The target is a MOSC domain-containing protein from Eubacteriales.

Target sequence: MGESRRDCNSQREYKLRAKSLYRQPEKKQPFLSEESLFLIKDKGIEGDVHGDGGKRQVLIFTEAQKKWMEAQDIKGFCFSKLKENILLEGSEVLESGDVLTAGEAELIVTQEKKECYPELCEFSKKNEKCMLAGAHLFASVRKGGKISRGMICTLKKEQ

Starting minibinder sequence: SEEEQDAKDERMIERLQNVIEDFREWGDLNVDEDIKEFEERIKELRKKIRRRRRRRRRNGGSRNQ

Co-folded model of the target and the binder:
């Protein structure tokens, strides 16, 4: 007689490597590939233009999202216009309230979403399902610390 | 109606402003021409709204608003 554990929250932990890290020093300048980022509580990434404590402190993509975008014959309006600070290995879908822990650093995925502009998007005009529509890509820094390229992070799903 | 078209154009202006904000915050190097195009679209939409409102005032006499 086996016992089935069902937990809609605390059993959903995933070990995901931070494959690539990027920092944008100034608006409209190239993102720089970095070996590490310094996360500052309630601000974002040190030396990043978005590290001002706003609503969009850190942008996170997964490999699955990047591969999906690359595989599309018809490119979406925003596919080439967004760049991530953190590229996570794997295919986990980030949801508001999820927590990513990297060493002592802690990021929380917020309710901030990428806004969709169907009237301007060739992908949406073809009535295709877009992996980025309504996607939660942004996180706030809840605990400061250093994240390094290749580091194993823990993604903990909310509830 | 012209009022419905004004409302539609005002929504498009808001969406274009949001796109410009997104591009200025998270765009790579190649967004300047897109932003310029969107700013011109906003200007044209505002001109259309103003022209329709002026025509309504001249042609309709009084406006109850």
């Amino acid at each position: 007689m086996g016992e089935s554990r069902r937990d809609c929250n605390s059993q959903r932990e995933y070990k995901l490597r931070a494959k690539s890290l990027y920092r944008q020093p100034e608006k409209k300048q190239p993102f720089l590939s970095e070996e590490s980022l310094f996360l500052i509580k309630d601000k974002g990434i040190e030396g990043d233009v978005h590290g001002d404590g706003g609503k969009r402190q850190v942008l996170i993509f997964t490999e699955a999202q990047k591969k999906w975008m690359e595989a599309q014959d018809i490119k979406g309006f925003c596919f080439s216009k967004l760049k991530e600070n953190i590229l996570l290995e794997g295919s986990e879908v980030l949801e508001s309230g999820d927590v990513l822990t990297a060493g002592e650093a802690e990021l929380i995925v917020t309710q901030e979403k990428k806004e969709c502009y169907p009237e301007l998007c060739e992908f949406s005009k073809k009535n295709e399902k877009c992996m980025l529509a309504g996607a939660h890509l942004f996180a706030s820094v809840r605990k400061g610390g250093k994240i390094s390229r290749g580091m194993i992070c823990t993604l903990k799903k909310e509830q | 109606s012209e009022e419905e078209q004004d409302a539609k154009d005002e929504r498009m202006i808001e969406r274009l402003q949001n796109v410009i904000e997104d591009f200025r915050e998270w765009g790579d190097l190649n967004v300047d021409e897109d932003i310029k195009e969107f700013e011109e679209r906003i200007k044209e939409l505002r001109k259309k709204i103003r022209r329709r409102r002026r025509r309504r005032r001249r042609n309709g006499g009084s406006r109850n608003q």

All structures and effects on binding described here are computed predictions, and none has been tested experimentally.

## Design 1

The starting binder, our current lead, has no reliably modeled position on the target. How does predicted binding shift, if at all, with N18Q+D28G+G61R, in its first helix, loop and second helix respectively?

Result: It doesn't shift appreciably, and the current lead stays. The binder's placement remains uncertain, so no contacts can be assigned.

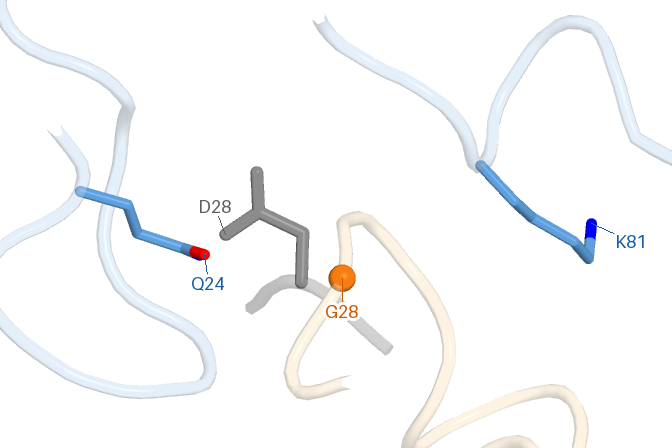
D28G near target Q24 and K81, with the old binder overlaid on the new pose (old side chain gray, new orange, target residues blue). Dashes in these pictures mark polar contacts in a single prediction; the description keeps to bonds found in a majority of the models.

## Design 2

Binder E25, in the first helix, has no established target partner. Is E25N worth synthesizing for tighter binding?

Result: Probably not; predicted binding looks unchanged. Removing the negative charge leaves the pose unsettled, and the mutation is dropped.

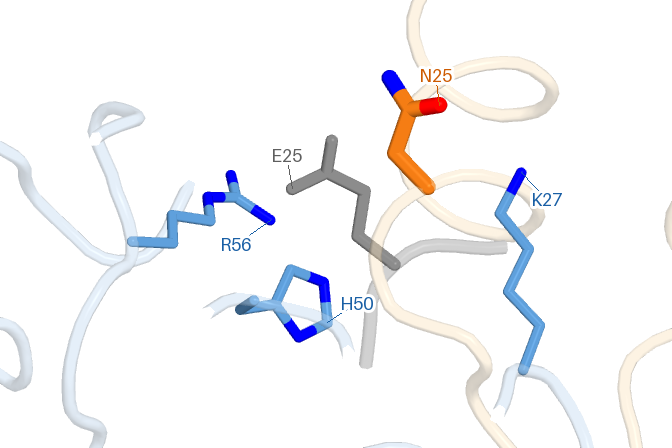
E25N with target K27, H50 and R56.

## Design 3

Binder G27 sits in the loop, with no dependable contacts. Does G27Q show enhanced predicted affinity over the current lead?

Result: No, comparable. The polar side chain brings no clear docking position, and glycine stays.

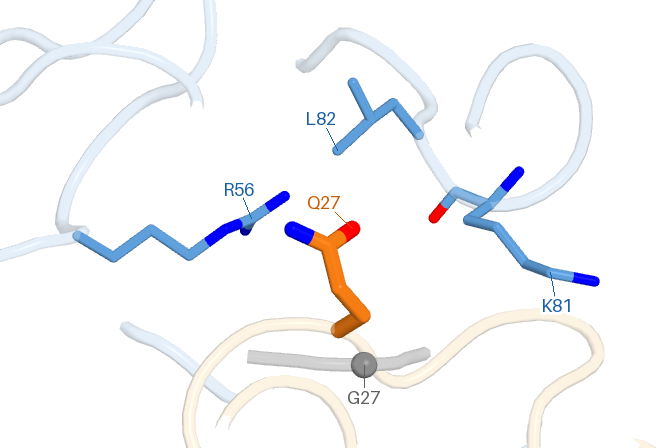
G27Q near target R56, K81 and L82, with the old binder overlaid on the new pose.

## Design 4

Binder R41 lies in the second helix, its partners unknown. Up, down or flat: how does R41Y affect modeled binding?

Result: Flat. Trading a positive charge for an aromatic ring leaves the interface unresolved, and the mutation is not kept.

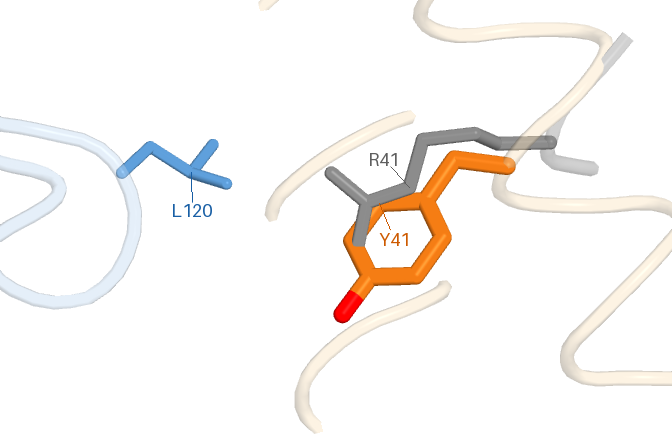
R41Y with target L120.

## Design 5

Binder F23 in the first helix and D32 and D34 in the second also lack defined contacts. Is F23Y+D32E+D34H predicted to improve binding?

Result: No, it is predicted to bind worse and is discarded. Without a trustworthy pose, contacts cannot explain why.

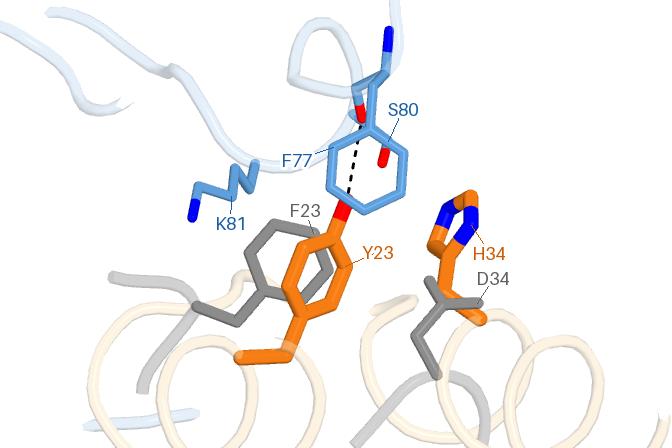
F23Y+D34H with target F77, S80 and K81.

## Design 6

Binder G27 offers the target no side chain. For predicted binding, is G27F an improvement or a regression?

Result: An improvement, and it becomes the current lead. A defined pose appears, with F27 against target C78, K81, L82 and K114 and its backbone hydrogen-bonded to target K27. In this sequence, the ring may settle the loop on leucine and the greasy stems of the lysines in a way glutamine does not.

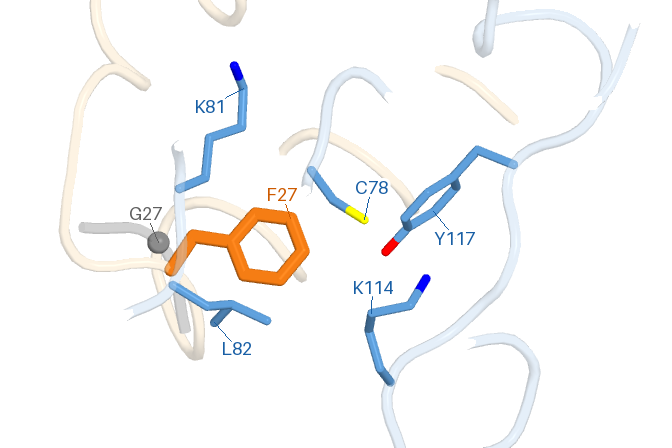
G27F among target C78, K81, L82 and K114, with the old binder overlaid on the new pose.

## Design 7

In the binder's first helix, R15 forms a salt bridge with target E119, and V19 touches target Y117 and L120. Binder F27 occupies the patch around target L82. Which way, if any, does R15H+V19E+F27V move predicted binding?

Result: It shifts sharply downward, and the current lead stays. The pose is no longer reliable. A lost salt bridge, a charge beside nonpolar groups or a smaller loop side chain could each contribute.

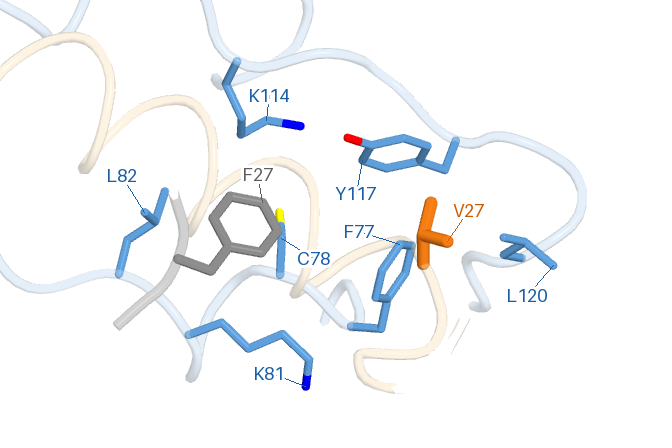
F27V near target C78, K81, L82 and K114, with the variant overlaid on the earlier pose.

## Design 8

Binder loop residue D28 forms salt bridges with target K27 and R56, hydrogen-bonds to target H50 and the K81 backbone, and touches target Q24 and F31. Is D28Y worth making for tighter binding?

Result: No, it is expected to bind worse and is set aside. The placement becomes uncertain, perhaps because this particular pose relies on aspartate pairing with the two positive residues.

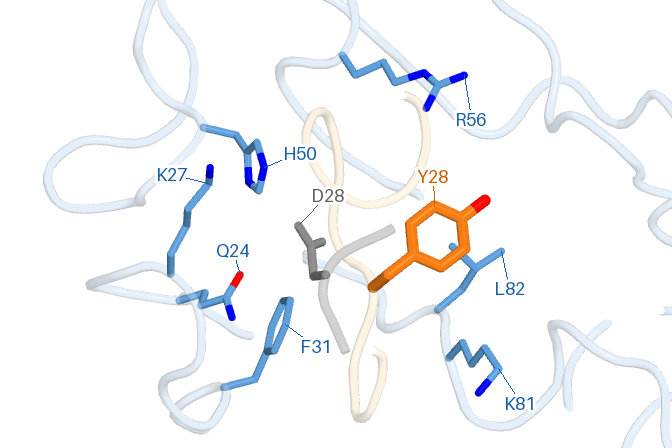
D28Y with target Q24, K27, F31, H50, R56 and K81.

## Design 9

Binder V19 touches target Y117 and L120, loop residue W26 lies against target K55, R56, E112 and F138, and binder D28 pairs with target K27 and R56. Does V19A+W26G+D28Y enhance predicted affinity?

Result: Yes, enhanced, and it becomes the current lead in a shifted pose. A19 meets target F77 and Y117, while G26 only grazes target Q24 and H50. Y28 takes over target C78, K81 and L82, and binder F27 moves to target H50 and R56.

D28Y alone is unfavorable, so context matters. The smaller residues may let the loop rearrange to accommodate tyrosine, though no single mutation can be credited.

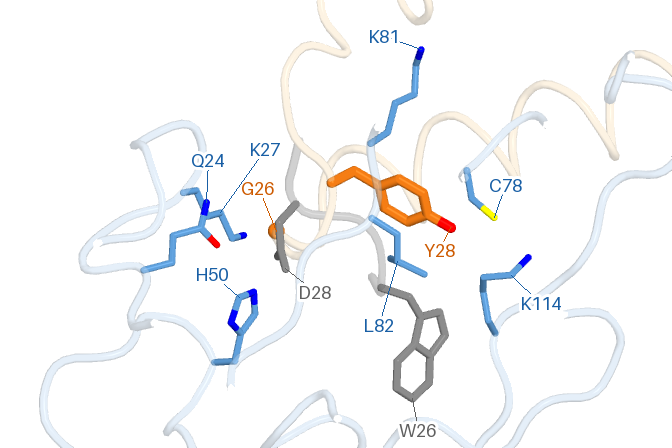
W26G+D28Y with target Q24, K27, H50, C78, K81 and L82.

## Design 10

Binder R15 forms salt bridges with target E115 and E119, hydrogen-bonds to the target C116 backbone and rests on target Y117. Does R15K send modeled binding up, down or leave it flat?

Result: Down, so arginine stays. Lysine retains only the E119 salt bridge, and nearby binder M12, L16 and N18 lose contacts, although others form elsewhere. Charge alone seems insufficient: arginine's broad, flat tip can engage several partners at once.

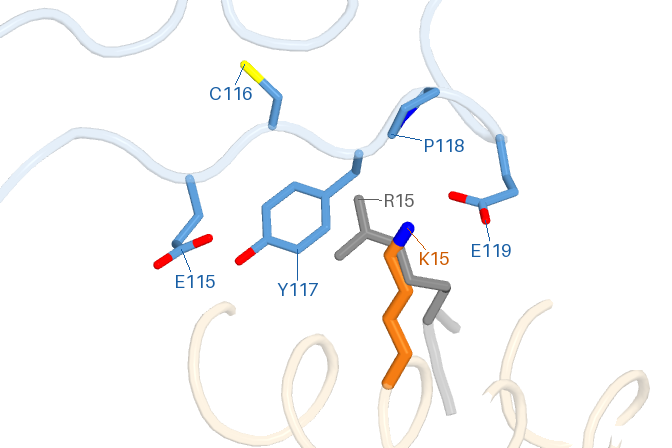
R15K with target E115, C116, Y117 and E119.

## Design 11

Binder Y28 covers target C78, K81 and L82. Its neighbor L29 touches target F31 and K83 and shares a backbone hydrogen bond with target K81. In the second helix, F38 meets target F77 and L120. Is Y28D+L29E+F38I predicted to bind better?

Result: No, it is predicted to bind far worse, loses its defined pose and is dropped. Putting acids in two packing positions is a plausible cause, but their effect cannot be separated from that of F38I.

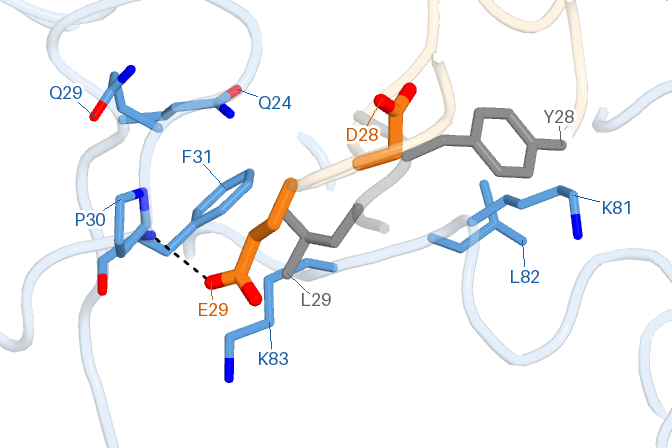
Y28D+L29E with target F31, K81, L82 and K83.

## Design 12

Y28G alone removes the binder ring lying on target C78, K81 and L82. Is that a predicted improvement or regression in binding?

Result: A large regression, so tyrosine stays. No dependable pose remains. The shifted arrangement probably needs the ring's packing, and glycine may also loosen the loop.

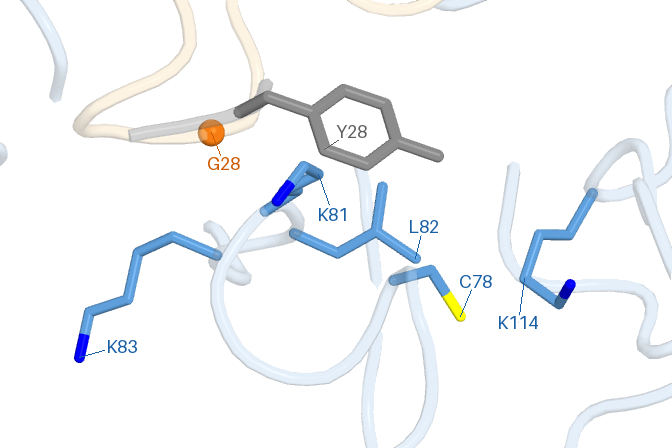
Y28G with target C78, K81, L82 and K83.

## Design 13

Binder F38 rests against target F77 and L120. How, if at all, does computed binding shift with F38Y?

Result: It shifts upward, and F38Y joins the current lead. Tyrosine touches the same residues, so the contacts do not explain the gain. Its hydroxyl might suit a partly exposed position.

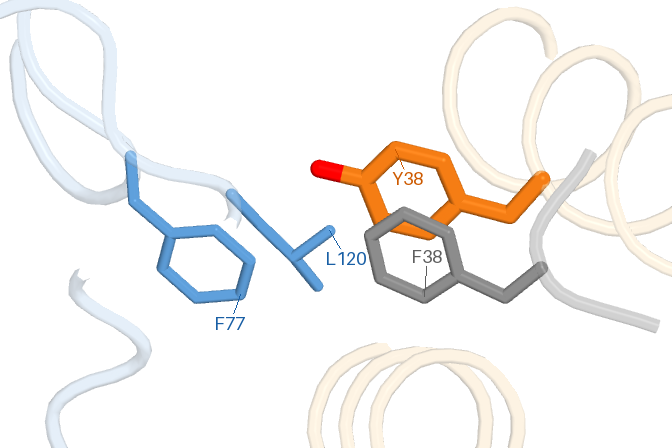
F38Y with target F77 and L120.

## Design 14

In the binder's first helix, R11 has no consistent partner and L16 touches target L120. Binder L29 lies against target F31 and K83. Is R11F+L16M+L29Q worth synthesizing for tighter binding?

Result: Yes, likely worth it; predicted binding improves, and all three mutations carry forward. F11 reaches target E119, and M16 stays on target L120. Q29 keeps leucine's contacts, touches target P30 and hydrogen-bonds to the target F31 backbone. Elsewhere, binder D32 gains a salt bridge with target K28. Glutamine's ability to both pack and hydrogen-bond may help, but it is not tested alone.

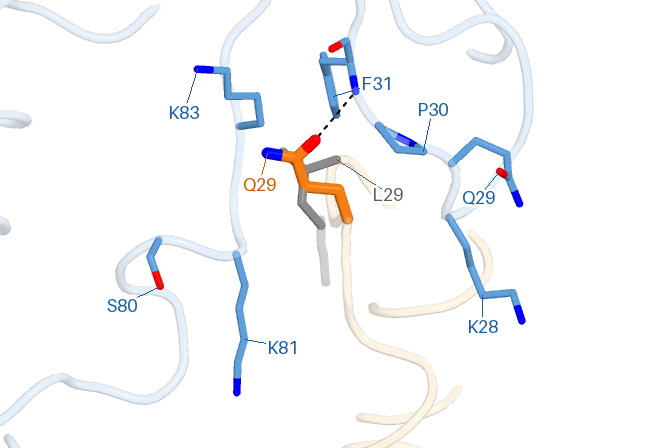
L29Q with target P30, F31, K81 and K83.

## Design 15

Binder F27 now nestles among target F31, H50, R56, V58, L59 and F138, and pairs its backbone with that of target K83. Does F27G show enhanced predicted affinity over the current lead?

Result: No, comparable, and F27 stays. Glycine keeps the K83 bond and adds a backbone hydrogen bond to target Q24. Binder Q29 gains contacts with target S80 and K81, while some neighboring contacts disappear. These adjustments may offset the missing ring, which appears dispensable here despite its extensive packing.

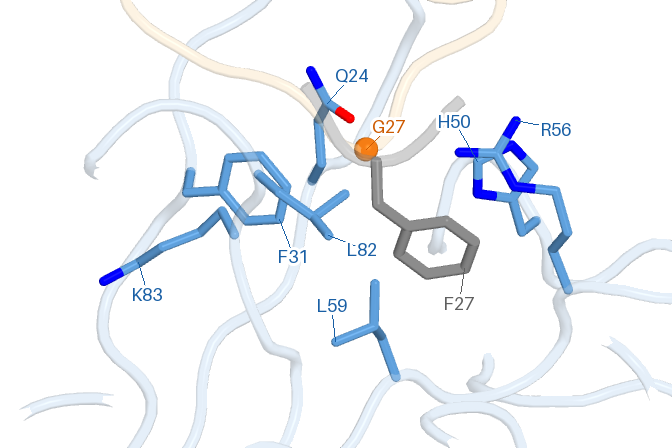
F27G with target Q24, F31, H50, R56, L59 and K83.

## Design 16

In the binder's first helix, D22 hydrogen-bonds to target Y117 and F23 touches target F77. Binder Y28 covers target F77, C78, K81 and L82. Up, down or flat: what does D22R+F23L+Y28Q do to predicted binding?

Result: Down, and the current lead stays. R22 forms a salt bridge with target E115 but sits near the positive target R56. L23 touches target F77 and Y117, Q28 keeps only target L82, and binder R15 loses its bridge to E115. Charge repulsion and reduced loop packing are both possible causes.

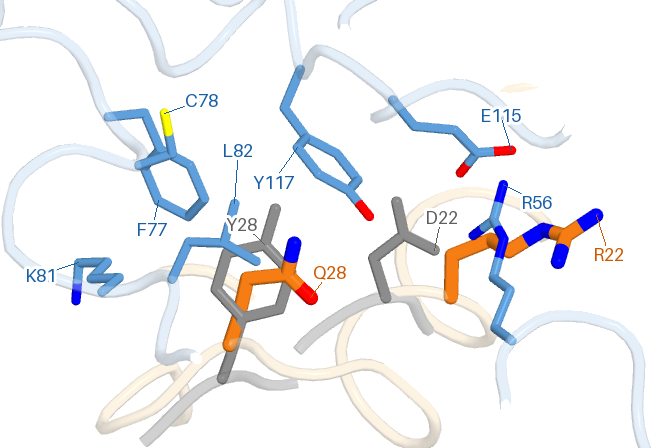
D22R+Y28Q with target R56, F77, L82, E115 and Y117.

## Design 17

In the binder's first helix, M12 touches target E119 and D22 bonds to target Y117. Binder F27 fills the site around target H50 and L59. Does M12R+D22W+F27L make modeled binding better?

Result: No, modeled binding is far worse, and the mutations are dropped. R12 finds no stable partner, W22 leans on target R56, and L27 keeps only target R56 and F138. Binder R15 also loses its bridge to target E115 and its packing against target E119. Since F27G is tolerated, disruption along the first helix may matter more than the missing ring.

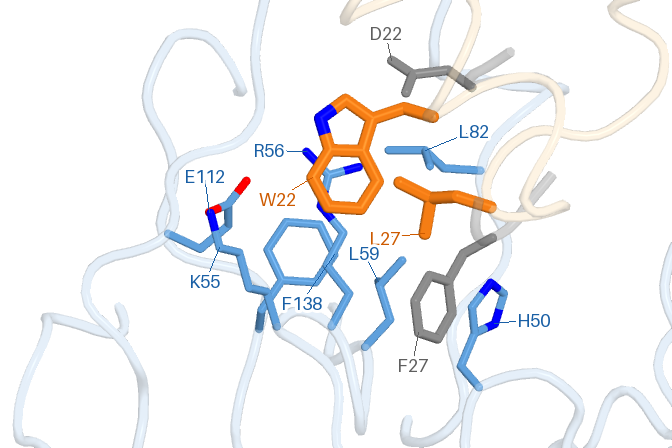
D22W+F27L with target H50, R56, L59 and F138.

## Design 18

Binder F11 touches only target E119. Is F11N an improvement or a regression in predicted binding?

Result: Neither; it performs on par, and F11 stays. Asparagine makes no lasting target contact, suggesting that the ring contributes little.

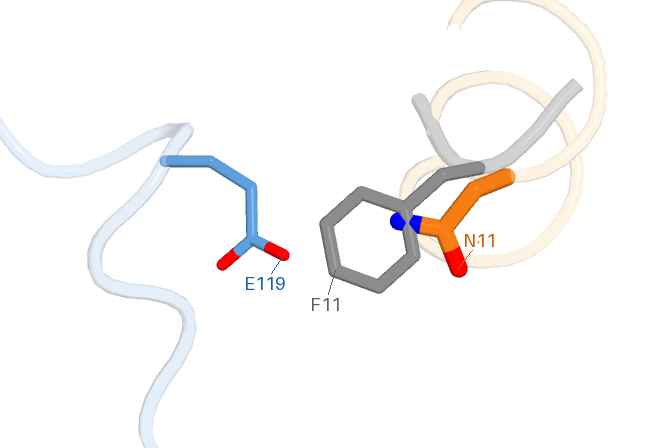
F11N with target E119.

## The overall best design

Design 14 is the overall best. It carries R11F+L16M+V19A+W26G+G27F+D28Y+L29Q+F38Y, has a confidently modeled interface and is predicted to bind far better than the start.

Final sequence: SEEEQDAKDEFMIERMQNAIEDFREGFYQNVDEDIKEYEERIKELRKKIRRRRRRRRRNGGSRNQ

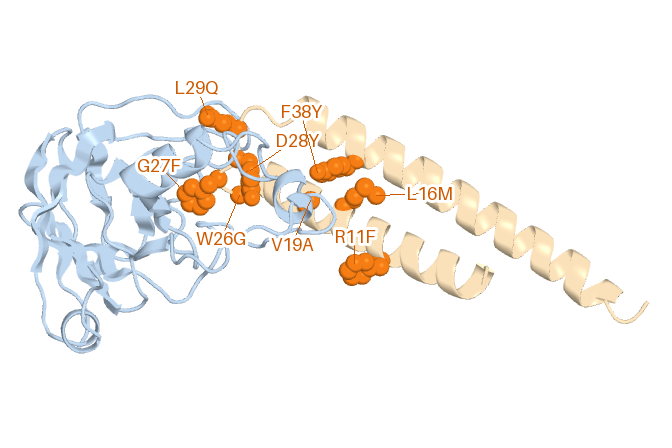
The whole final complex, with the target pale blue, the binder pale orange and side chains that differ from the start as orange spheres.

## What this target wants

In the binder's loop, the predictions favor tyrosine at 28 against target F77, C78, K81 and L82, in the setting of small residues at binder positions 19 and 26. The backbones of binder residues 27 and 29 pair with those of target K83 and K81, and glutamine fits at 29. Phenylalanine at 27 helps establish the early pose, but glycine does about as well in the final one.

Along the binder's helices, they favor arginine at 15 for target E115 and E119, and tyrosine over phenylalanine at 38 for target F77 and L120. Binder M16, A19, D22 and F23 also cover the target's F77, Y117 and L120 surface, though their individual contributions are untested. Position 11 appears permissive.

The predictions argue against lysine at 15 and against removing the ring at 28 in the final pose. With less certainty, because these mutations come in combinations, they also disfavor acids at 19 or 29 and bulky or positive residues at 22, near target R56.